Shaping a nanobody for a schistosome fatty-acid binding protein

A site where strands meet helices and loops poses a mixed chemical problem. Its polar groups need partners to replace the water they lose on binding, while its nonpolar groups need a close fit. The target here, a lipocalin/cytosolic fatty-acid binding domain-containing protein from Schistosomatidae, presented such a site to a 123-residue nanobody. All structures and binding effects described were computed, and would need confirming by experiment.

Target sequence: MAELVGTWKFVESSNMDELFSELGAPKDVFHASLEYKPTLVISLGDNELHMKMITNTIETEQSYELGKEVEELTLDGRIVLAYVTVESDKKLVHIQRHGFSKTVITREVYDDILITTIKNQNQTATIKYQRV

Starting nanobody: EVQLVESGGGLVQPGRSLTLSCAASGFTVSNSALGWYRQAPGKQRELVAAIGKSGTAYADSVKGRFTISRDNAKNSIYLQMNSLRPEDTALYYCAKYDREAGGLRNPAFYDYWGQGTQVTVSS

Backbone model:
């Protein structure tokens, strides 16, 4: 987990519009490829992950008790049931349940690069961040 | 039955502060997602801030100036508005989100609304 802590600047993403269309977020409400470009601020407490996501339009702040289900307010405006586990100092898995959907988010650090993969049903999106 | 009653609006000069209150009845605010929306003349309602069990969201136009909070003992939520600007002039609504998924930004997904409290920022 320690390698995940810090501030991460958005670099690029792929397949975000297709992923969020599958999630039921219509483009007239949320244009994912244009709007989902956050700076991530990740910190760690007592068995808790704290994540702030900052864009030009909205800022969200969320705490997750590791290994337990938590209600999450997502950047794109959903309320989901989240489950976060830490796999190593460099990797976490973040599961979101939303209606009939299950979305699996992985965040993995490679030196000063963070790769986030978001997988739902038939769509997979990726986001690349750089450590600030 | 769910009711939401806003208060605390008024006429203030730019740069001043106001605190809006939303008293809830018929449900427990600690177990719910609630939000503040505002509607300026001639515009659509927009999200100002939302609060859930363990997270918050703020519109970019208000971050750093406004703070949403919850007082479970008073079954209420609040919006502290600092450094008010003329563009903050609007009717402010408290709303309860009662749907599974899909729309802190979309007013159609909020099932319960208060009547609103007017905030006017002018010299």
């Amino acid at each position: 987990m320690a390698e995940l802590v810090g501030t991460w600047k958005f670099v690029e993403s792929s397949n975000m519009d297709e992923l969020f269309s599958e999630l039921g977020a219509p483009k007239d409400v949320f244009h994912a490829s244009l709007e989902y470009k956050p700076t991530l601020v990740i910190s760690l407490g007592d068995n808790e992950l704290h994540m702030k996501m900052i864009t030009n339009t909205i800022e969200t702040e969320q705490s997750y008790e590791l290994g337990k289900e938590v209600e999450e307010l997502t950047l794109d405006g959903r309320i989901v049931l989240a489950y976060v586990t830490v796999e190593s100092d460099k990797k976490l898995v973040h599961i979101q349940r939303h209606g009939f959907s299950k979305t699996v988010i992985t965040r993995e650090v490679y030196d000063d690069i963070l790769i986030t993969t978001i997988k739902n049903q038939n769509q997979t999106a990726t986001i690349k961040y750089q450590r600030v | 039955e769910v009711q939401l009653v806003e208060s605390g609006g008024g006429l203030v000069q730019p740069g001043r502060s106001l605190t809006l209150s939303c008293a809830a009845s018929g449900f427990t605010v600690s177990n719910s997602a609630l939000g503040w929306y505002r509607q300026a003349p001639g515009k659509q309602r927009e999200l100002v801030a939302a609060i859930g069990k363990s997270g918050t969201a703020y519109a970019d136009s208000v971050k750093g100036r406004f703070t949403i909070s919850r007082d479970n003992a008073k079954n209420s939520i609040y919006l502290q508005m600092n450094s008010l600007r003329p563009e903050d002039t609007a009717l402010y609504y408290c709303a309860k989100y009662d749907r599974e998924a899909g729309g802190l930004r979309n007013p159609a997904f909020y099932d319960y609304w208060g009547q609103g409290t007017q905030v006017t920022v002018s010299s």

Residues are numbered sequentially along each chain, not by an antibody scheme. In the starting model, the binder's CDR2 loop paired its backbone with target Glu59, Glu61 and Ser63, while CDR3 reached target Glu35, Ile58, Leu73, Gly77 and Ile79. Each mutant was made from, and compared with, the best design so far, called the working design.

Mutant p.Gly102Ala/p.Arg105Asp had greatly diminished predicted binding. Binder Gly102 had grazed the target around Gly77 and Arg78, while Arg105, also in CDR3, had formed a salt bridge with target Glu35 and rested against Ile58. The mutant could not be placed reliably on the target. Charge reversal beside Glu35 was a plausible cause, although this pair did not separate the two mutations.

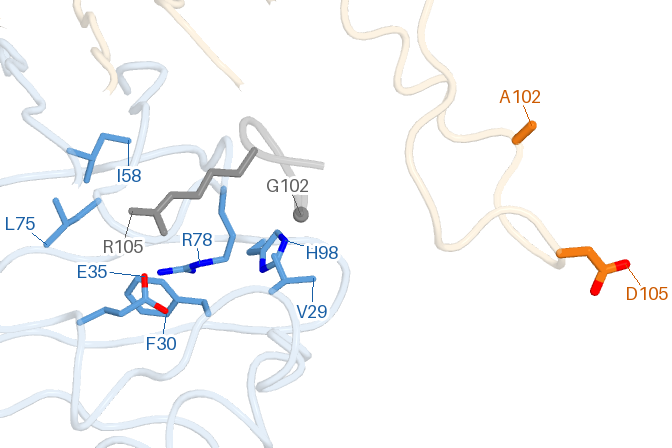
The p.Gly102Ala/p.Arg105Asp mutant is laid onto the earlier pose, with old side chains gray, new ones orange and target residues, including Glu35, Ile58 and Arg78, blue. Here and below, any dashes link polar atoms that lie close in one sampled model; the discussion ignores those that don't recur across predictions.

Introduced into the starting binder, p.Lys53Leu/p.Gly55Ile was a large setback for modelled binding. In CDR2, Lys53 had lain against target Glu71 and hydrogen-bonded to it through its backbone, and Gly55 had sat near target Glu61, Gln62 and Leu73. No dependable complex emerged. Either hydrophobic side chain might have suited this largely polar surface poorly.

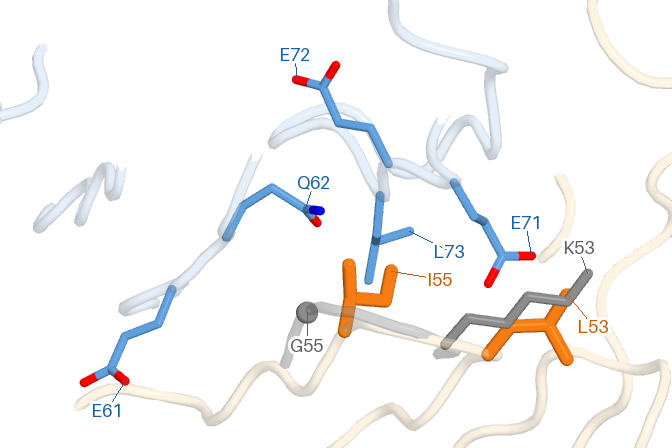
The p.Lys53Leu/p.Gly55Ile mutations are shown with target Glu61, Gln62, Glu71 and Leu73.

In predicted binding, the p.Tyr58Glu variant was severely impaired. Binder Tyr58 had shared a backbone hydrogen bond with target Glu59, and the mutant had no convincing bound position. Glutamate can make the same backbone bond, so the fault may have been negative charge beside an acidic strand, or loss of the aromatic ring.

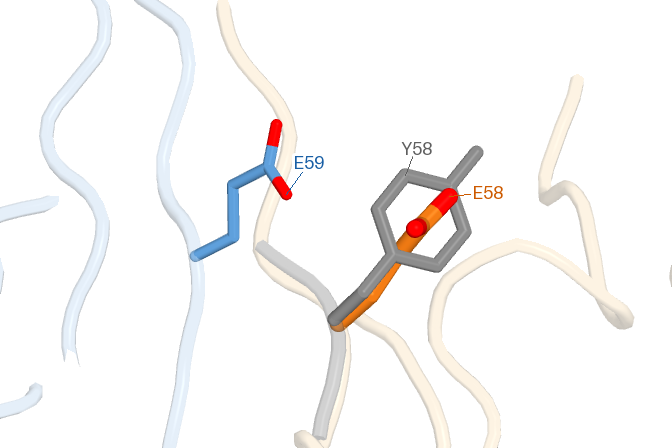
The p.Tyr58Glu mutation is shown with target Glu59.

When p.Arg105Asp was made alone, computed binding went down sharply. The binder lost the arginine that had paired with target Glu35 and touched Ile58, and no reliable complex was found. In the starting design, this mutation was therefore damaging even without p.Gly102Ala.

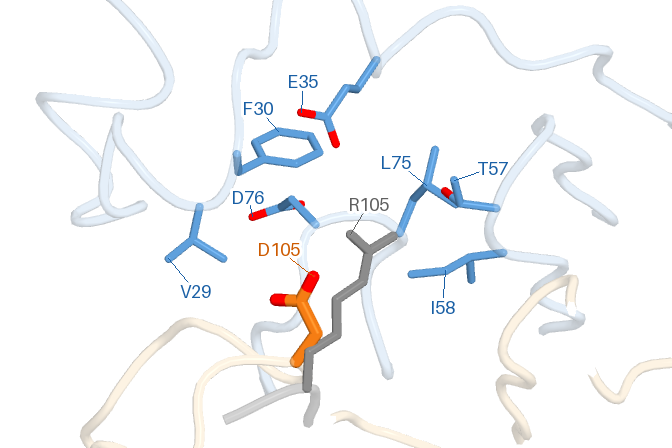
The p.Arg105Asp mutation is shown with target residues including Glu35, Thr57 and Ile58.

Mutant p.Lys53Gly showed enhanced predicted binding. Binder Gly53 only skimmed target Glu71 and Ile79, giving up the lysine's closer contacts with Glu71. Nearby, the backbone of binder Gly55 gained a hydrogen bond to target Gln62, while binder Ser54 lost its backbone pairing with target Ser63 and binder Tyr97 left target Ile79. The contacts alone did not explain the gain, though glycine may have let CDR2 settle with less strain. This became the working design.

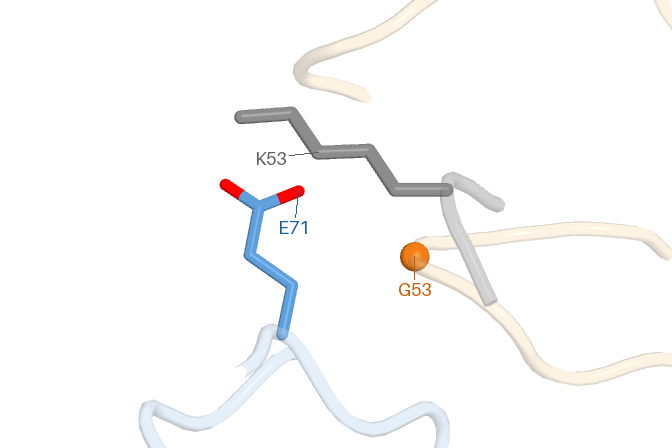
The p.Lys53Gly mutation is shown with target Glu71.

Introduced into this binder, p.Gly55Asp was a major setback for expected binding. Binder Gly55 had supplied the backbone bond to target Gln62, and with aspartate there the model found no trustworthy arrangement. Crowding was a likely cause, perhaps worsened by repulsion from target Glu61.

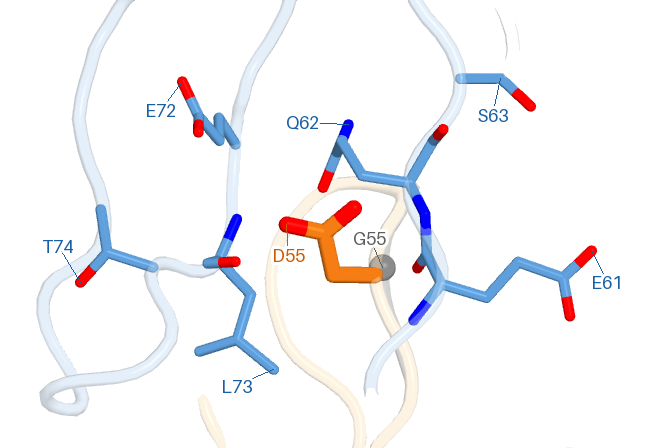
The p.Gly55Asp mutant is laid onto the earlier pose near target Glu61, Gln62 and Leu73.

In modelled binding, the p.Ala101Phe/p.Arg105Asp variant was greatly improved. Binder Ala101 had touched target Ala25 and Arg78, and phenylalanine extended that contact to Leu23 and Gly24, probably burying more nonpolar surface. Binder Asp105 hydrogen-bonded to target Tyr36 and Thr57 and lay against the tyrosine. Binder Tyr97 also gained a bond to the backbone of target Asp76, although binder Ala33, Ala57 and Asp60 lost contacts.

In the working design, binder Arg105 had merely leaned on target Thr57, without its original salt bridge, which may explain why it could now be replaced. Neither mutation could be given sole credit, and both were carried forward.

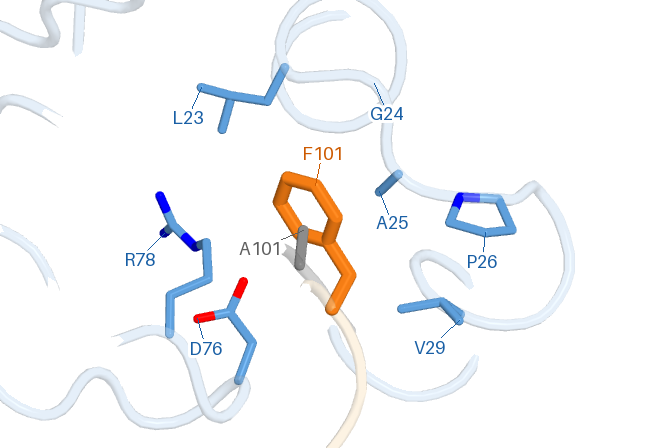
The p.Ala101Phe mutation is shown with target residues including Leu23, Gly24, Ala25 and Arg78.

When p.Phe101Gly was made, predicted binding fell steeply. The binder lost the ring that had covered target Leu23, Gly24, Ala25 and Arg78, and could no longer be positioned with confidence. This suggested that the ring was an anchor, although glycine may also have loosened CDR3.

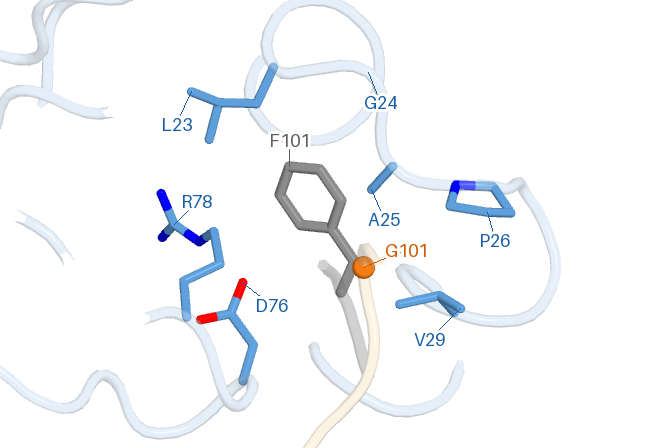
The p.Phe101Gly mutant is laid onto the earlier pose near target Leu23, Gly24, Ala25 and Arg78.

Mutant p.Asp105Glu roughly preserved computed binding. The longer side chain kept the hydrogen bonds to target Tyr36 and Thr57 and rested against Ile58 instead of Tyr36. Length seemed to matter little while those bonds survived. The working design retained Asp105.

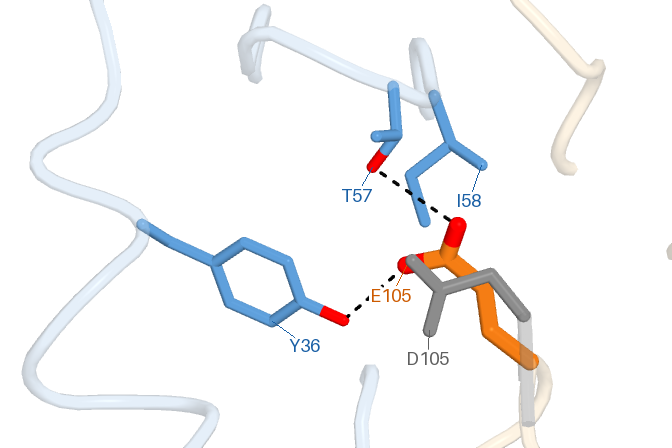
The p.Asp105Glu mutation is shown with target Tyr36, Thr57 and Ile58.

Introduced together, p.Ser32Trp/p.Asp105Leu were a setback for predicted binding. In CDR1, tryptophan only brushed target Ile79, as serine had. Binder Leu105 touched target Ile58 but could not hydrogen-bond to Tyr36 or Thr57. That loss may have outweighed new contacts from binder Phe101 to target Phe30 and Asp76, though a cost from the tryptophan could not be excluded.

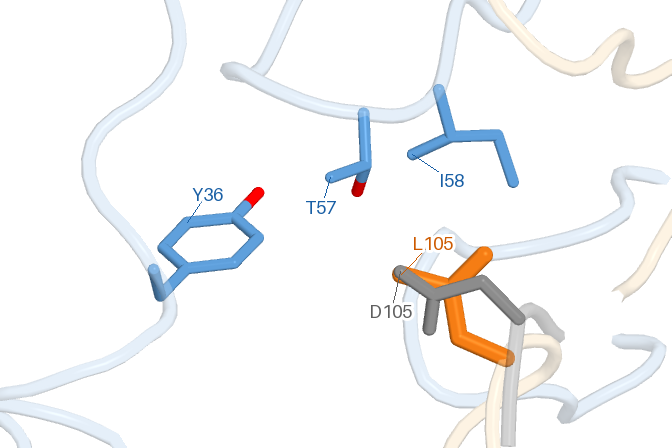
The p.Asp105Leu mutation is shown with target Tyr36, Thr57 and Ile58.

In expected binding, the p.Gly53Tyr variant was badly impaired. Binder Gly53 had made only glancing contact with target Glu71 and Ile79, and tyrosine left no credible complex. Since glycine had also outperformed lysine, this part of CDR2 appeared to benefit from small size or backbone freedom.

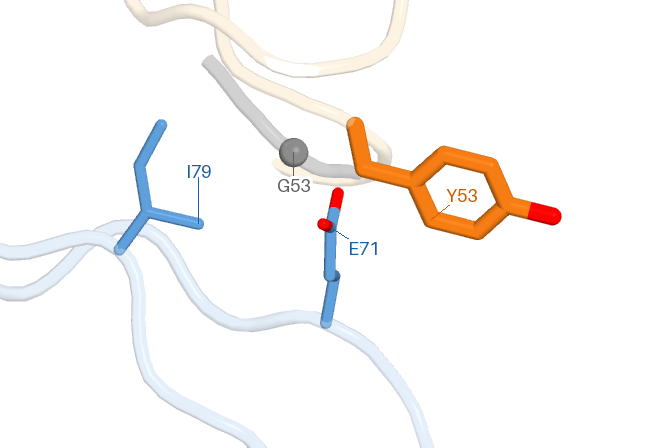
The p.Gly53Tyr mutation is shown with target Glu71 and Ile79.

When p.Ser54Asn/p.Asp105Met was made, modelled binding went down. Binder Asn54 kept the backbone pairing with target Glu71, touched Gln62, Glu71 and Glu72, and bonded to the backbones of Ser63 and Leu73, but lost serine's hydrogen bond to Gln62. Binder Met105 traded the bonds to target Tyr36 and Thr57 for contact with Ile58. Either loss could have been responsible, and the added contacts evidently did not compensate.

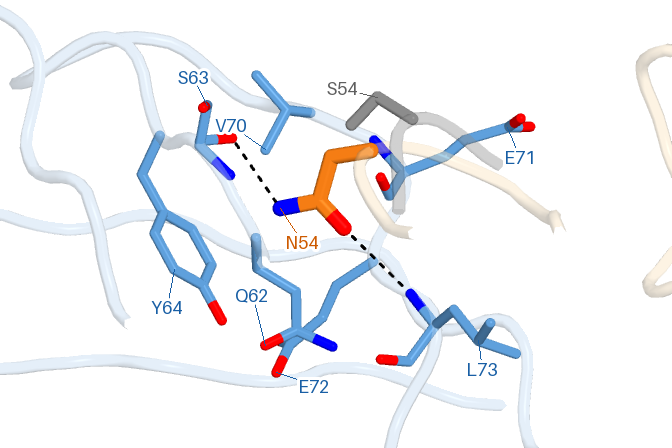
The p.Ser54Asn mutation is shown with target residues including Gln62, Ser63, Glu71 and Leu73.

Mutant p.Thr56Ile/p.Asp105Asn left predicted binding about the same. Binder Ile56 maintained the backbone bond to target Glu61, while binder Asn105 kept the hydrogen bond to target Thr57, lost that to Tyr36 and touched Ile58. Elsewhere, binder Glu100 met target Arg78 and binder Phe101 gained a backbone bond to target Asp76, but binder Asp60 approached the like charge of target Glu59. Negative charge at binder position 105 thus seemed dispensable in this combination. Neither mutation was kept.

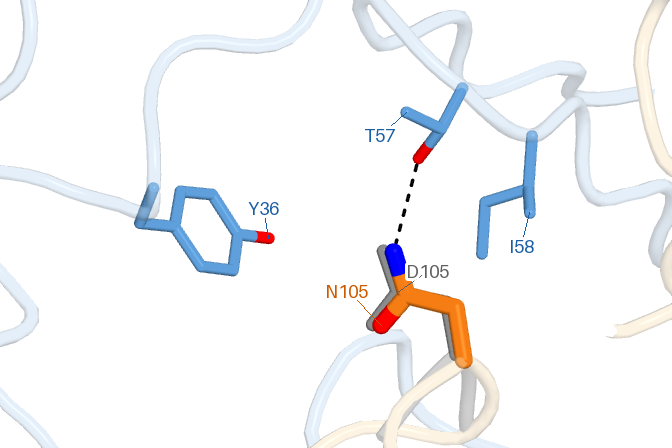
The p.Asp105Asn mutation is shown with target Tyr36, Thr57 and Ile58.

Introduced into the working design, p.Leu104Asn was a severe setback for computed binding. Binder Leu104 had nestled against target Leu73 and Gly77, and the mutant had no well-defined bound position. Asparagine is similar in size but polar, so the site probably required a hydrophobic group.

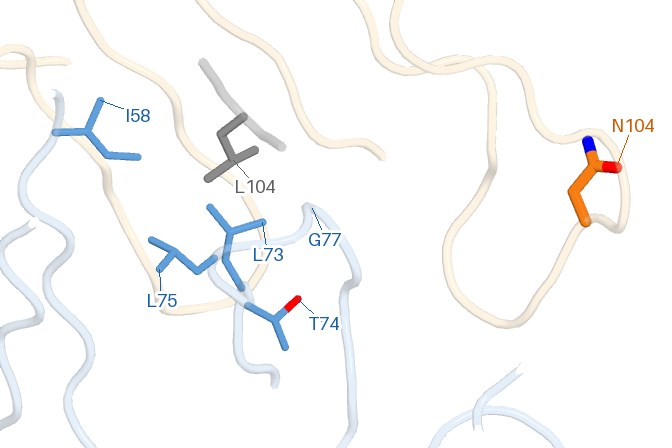
The p.Leu104Asn mutant is laid onto the earlier pose near target Ile58, Leu73 and Gly77.

In predicted binding, the p.Gly55Ala variant was strongly impaired. Alanine pressed against target Gln62 and Leu73, but glycine's backbone bond to Gln62 disappeared, and binder Asp105 no longer lay against target Tyr36. Even a methyl group seemed enough to disturb the close approach of CDR2.

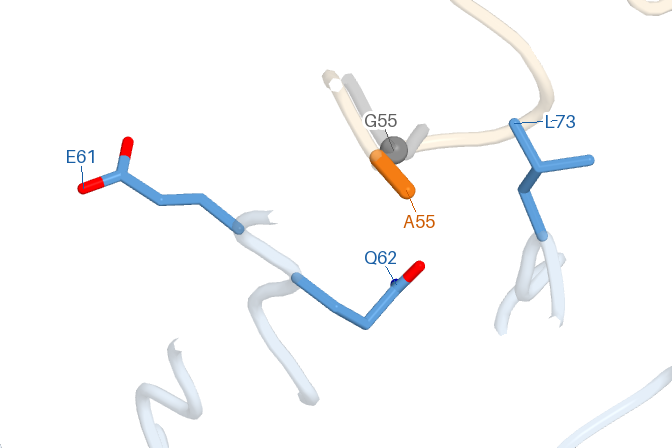
The p.Gly55Ala mutation is shown with target Glu61, Gln62 and Leu73.

When p.Gly55Val/p.Tyr97Phe was made, expected binding dropped sharply. Binder Gly55 had bonded to target Gln62, while binder Tyr97 had bonded to the backbone of target Asp76 and touched Gly77. No reliable complex remained. Given the alanine result, valine was the likelier cause, but removal of the tyrosine hydroxyl was not tested alone.

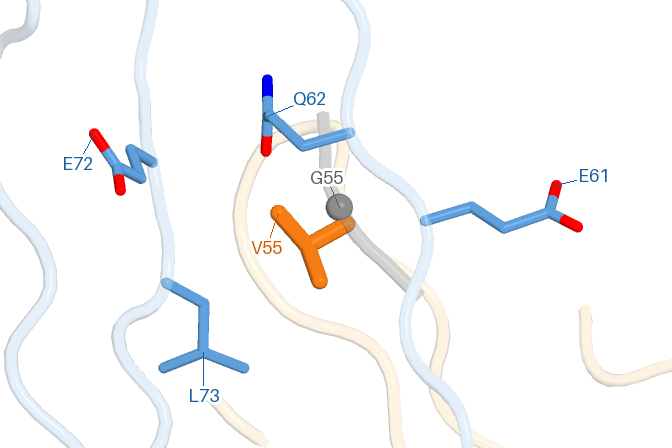
The p.Gly55Val mutation is shown with target Glu61, Gln62, Glu72 and Leu73.

Mutant p.Gly103Val had greatly enhanced predicted binding. Binder Gly103 had scarcely reached target Tyr36, Leu75 and Asp76, whereas valine fitted against Val29 and Ala32 on a target helix, plausibly filling a nonpolar gap. Its neighbours adjusted: binder Leu104 exchanged contact with target Gly77 for Ile58, binder Phe101 reached target Asp76, and binder Tyr97 moved its hydrogen bond from the backbone of target Asp76 to that of Gly77. The mutation was kept.

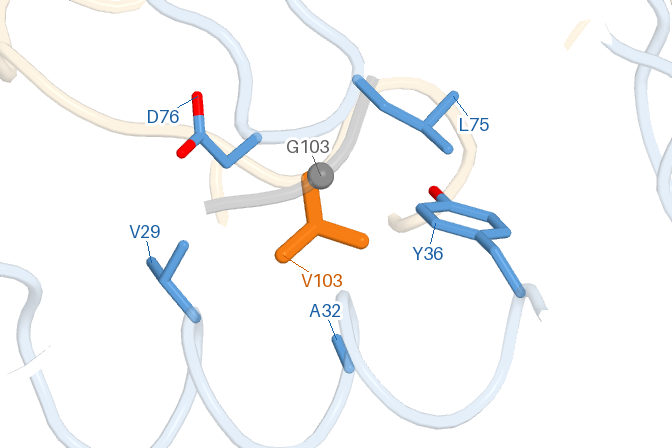
The p.Gly103Val mutation is shown with target Val29, Ala32, Tyr36, Leu75 and Asp76.

The best design overall carried p.Lys53Gly/p.Ala101Phe/p.Gly103Val/p.Arg105Asp. Its interface was modelled with confidence, and it was predicted to bind far better than the starting nanobody.

Final sequence: EVQLVESGGGLVQPGRSLTLSCAASGFTVSNSALGWYRQAPGKQRELVAAIGGSGTAYADSVKGRFTISRDNAKNSIYLQMNSLRPEDTALYYCAKYDREFGVLDNPAFYDYWGQGTQVTVSS

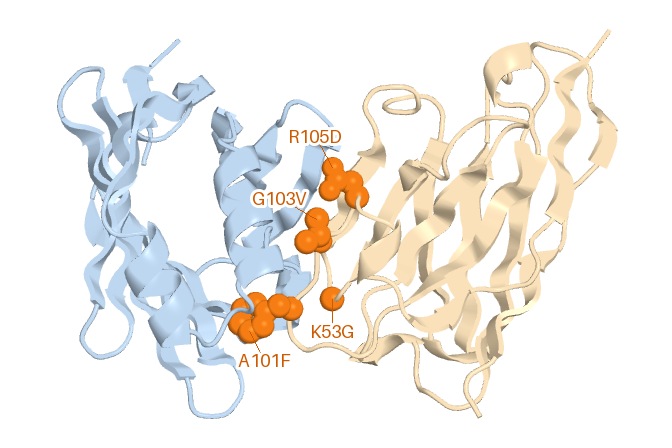
The whole final complex is shown with the target pale blue, the binder pale orange and side chains that differ from the start as orange spheres.

Along the target strand, the predictions favored a compact CDR2, with binder Thr56 and Tyr58 pairing backbones with target Glu61 and Glu59, and framework Lys63 forming salt bridges to both. They preferred glycine at binder positions 53 and 55, flanking a Ser54 that bonded to target Gln62 and Glu71. They disfavored any side chain tried at binder position 55, a bulky ring at 53 and glutamate at 58.

In CDR3, the predictions favored hydrophobic side chains: an aromatic ring at 101 against target Leu23 to Pro26 and Arg78, valine at 103 against target Val29 and Ala32, and leucine at 104 against target Ile58 and Leu73. With Gly53 and Phe101 present, binder position 105 appeared best served by a polar group able to hydrogen-bond to target Thr57, with or without Tyr36. The changes to avoid were removing the ring at 101, making 104 polar and, less certainly, making 105 hydrophobic.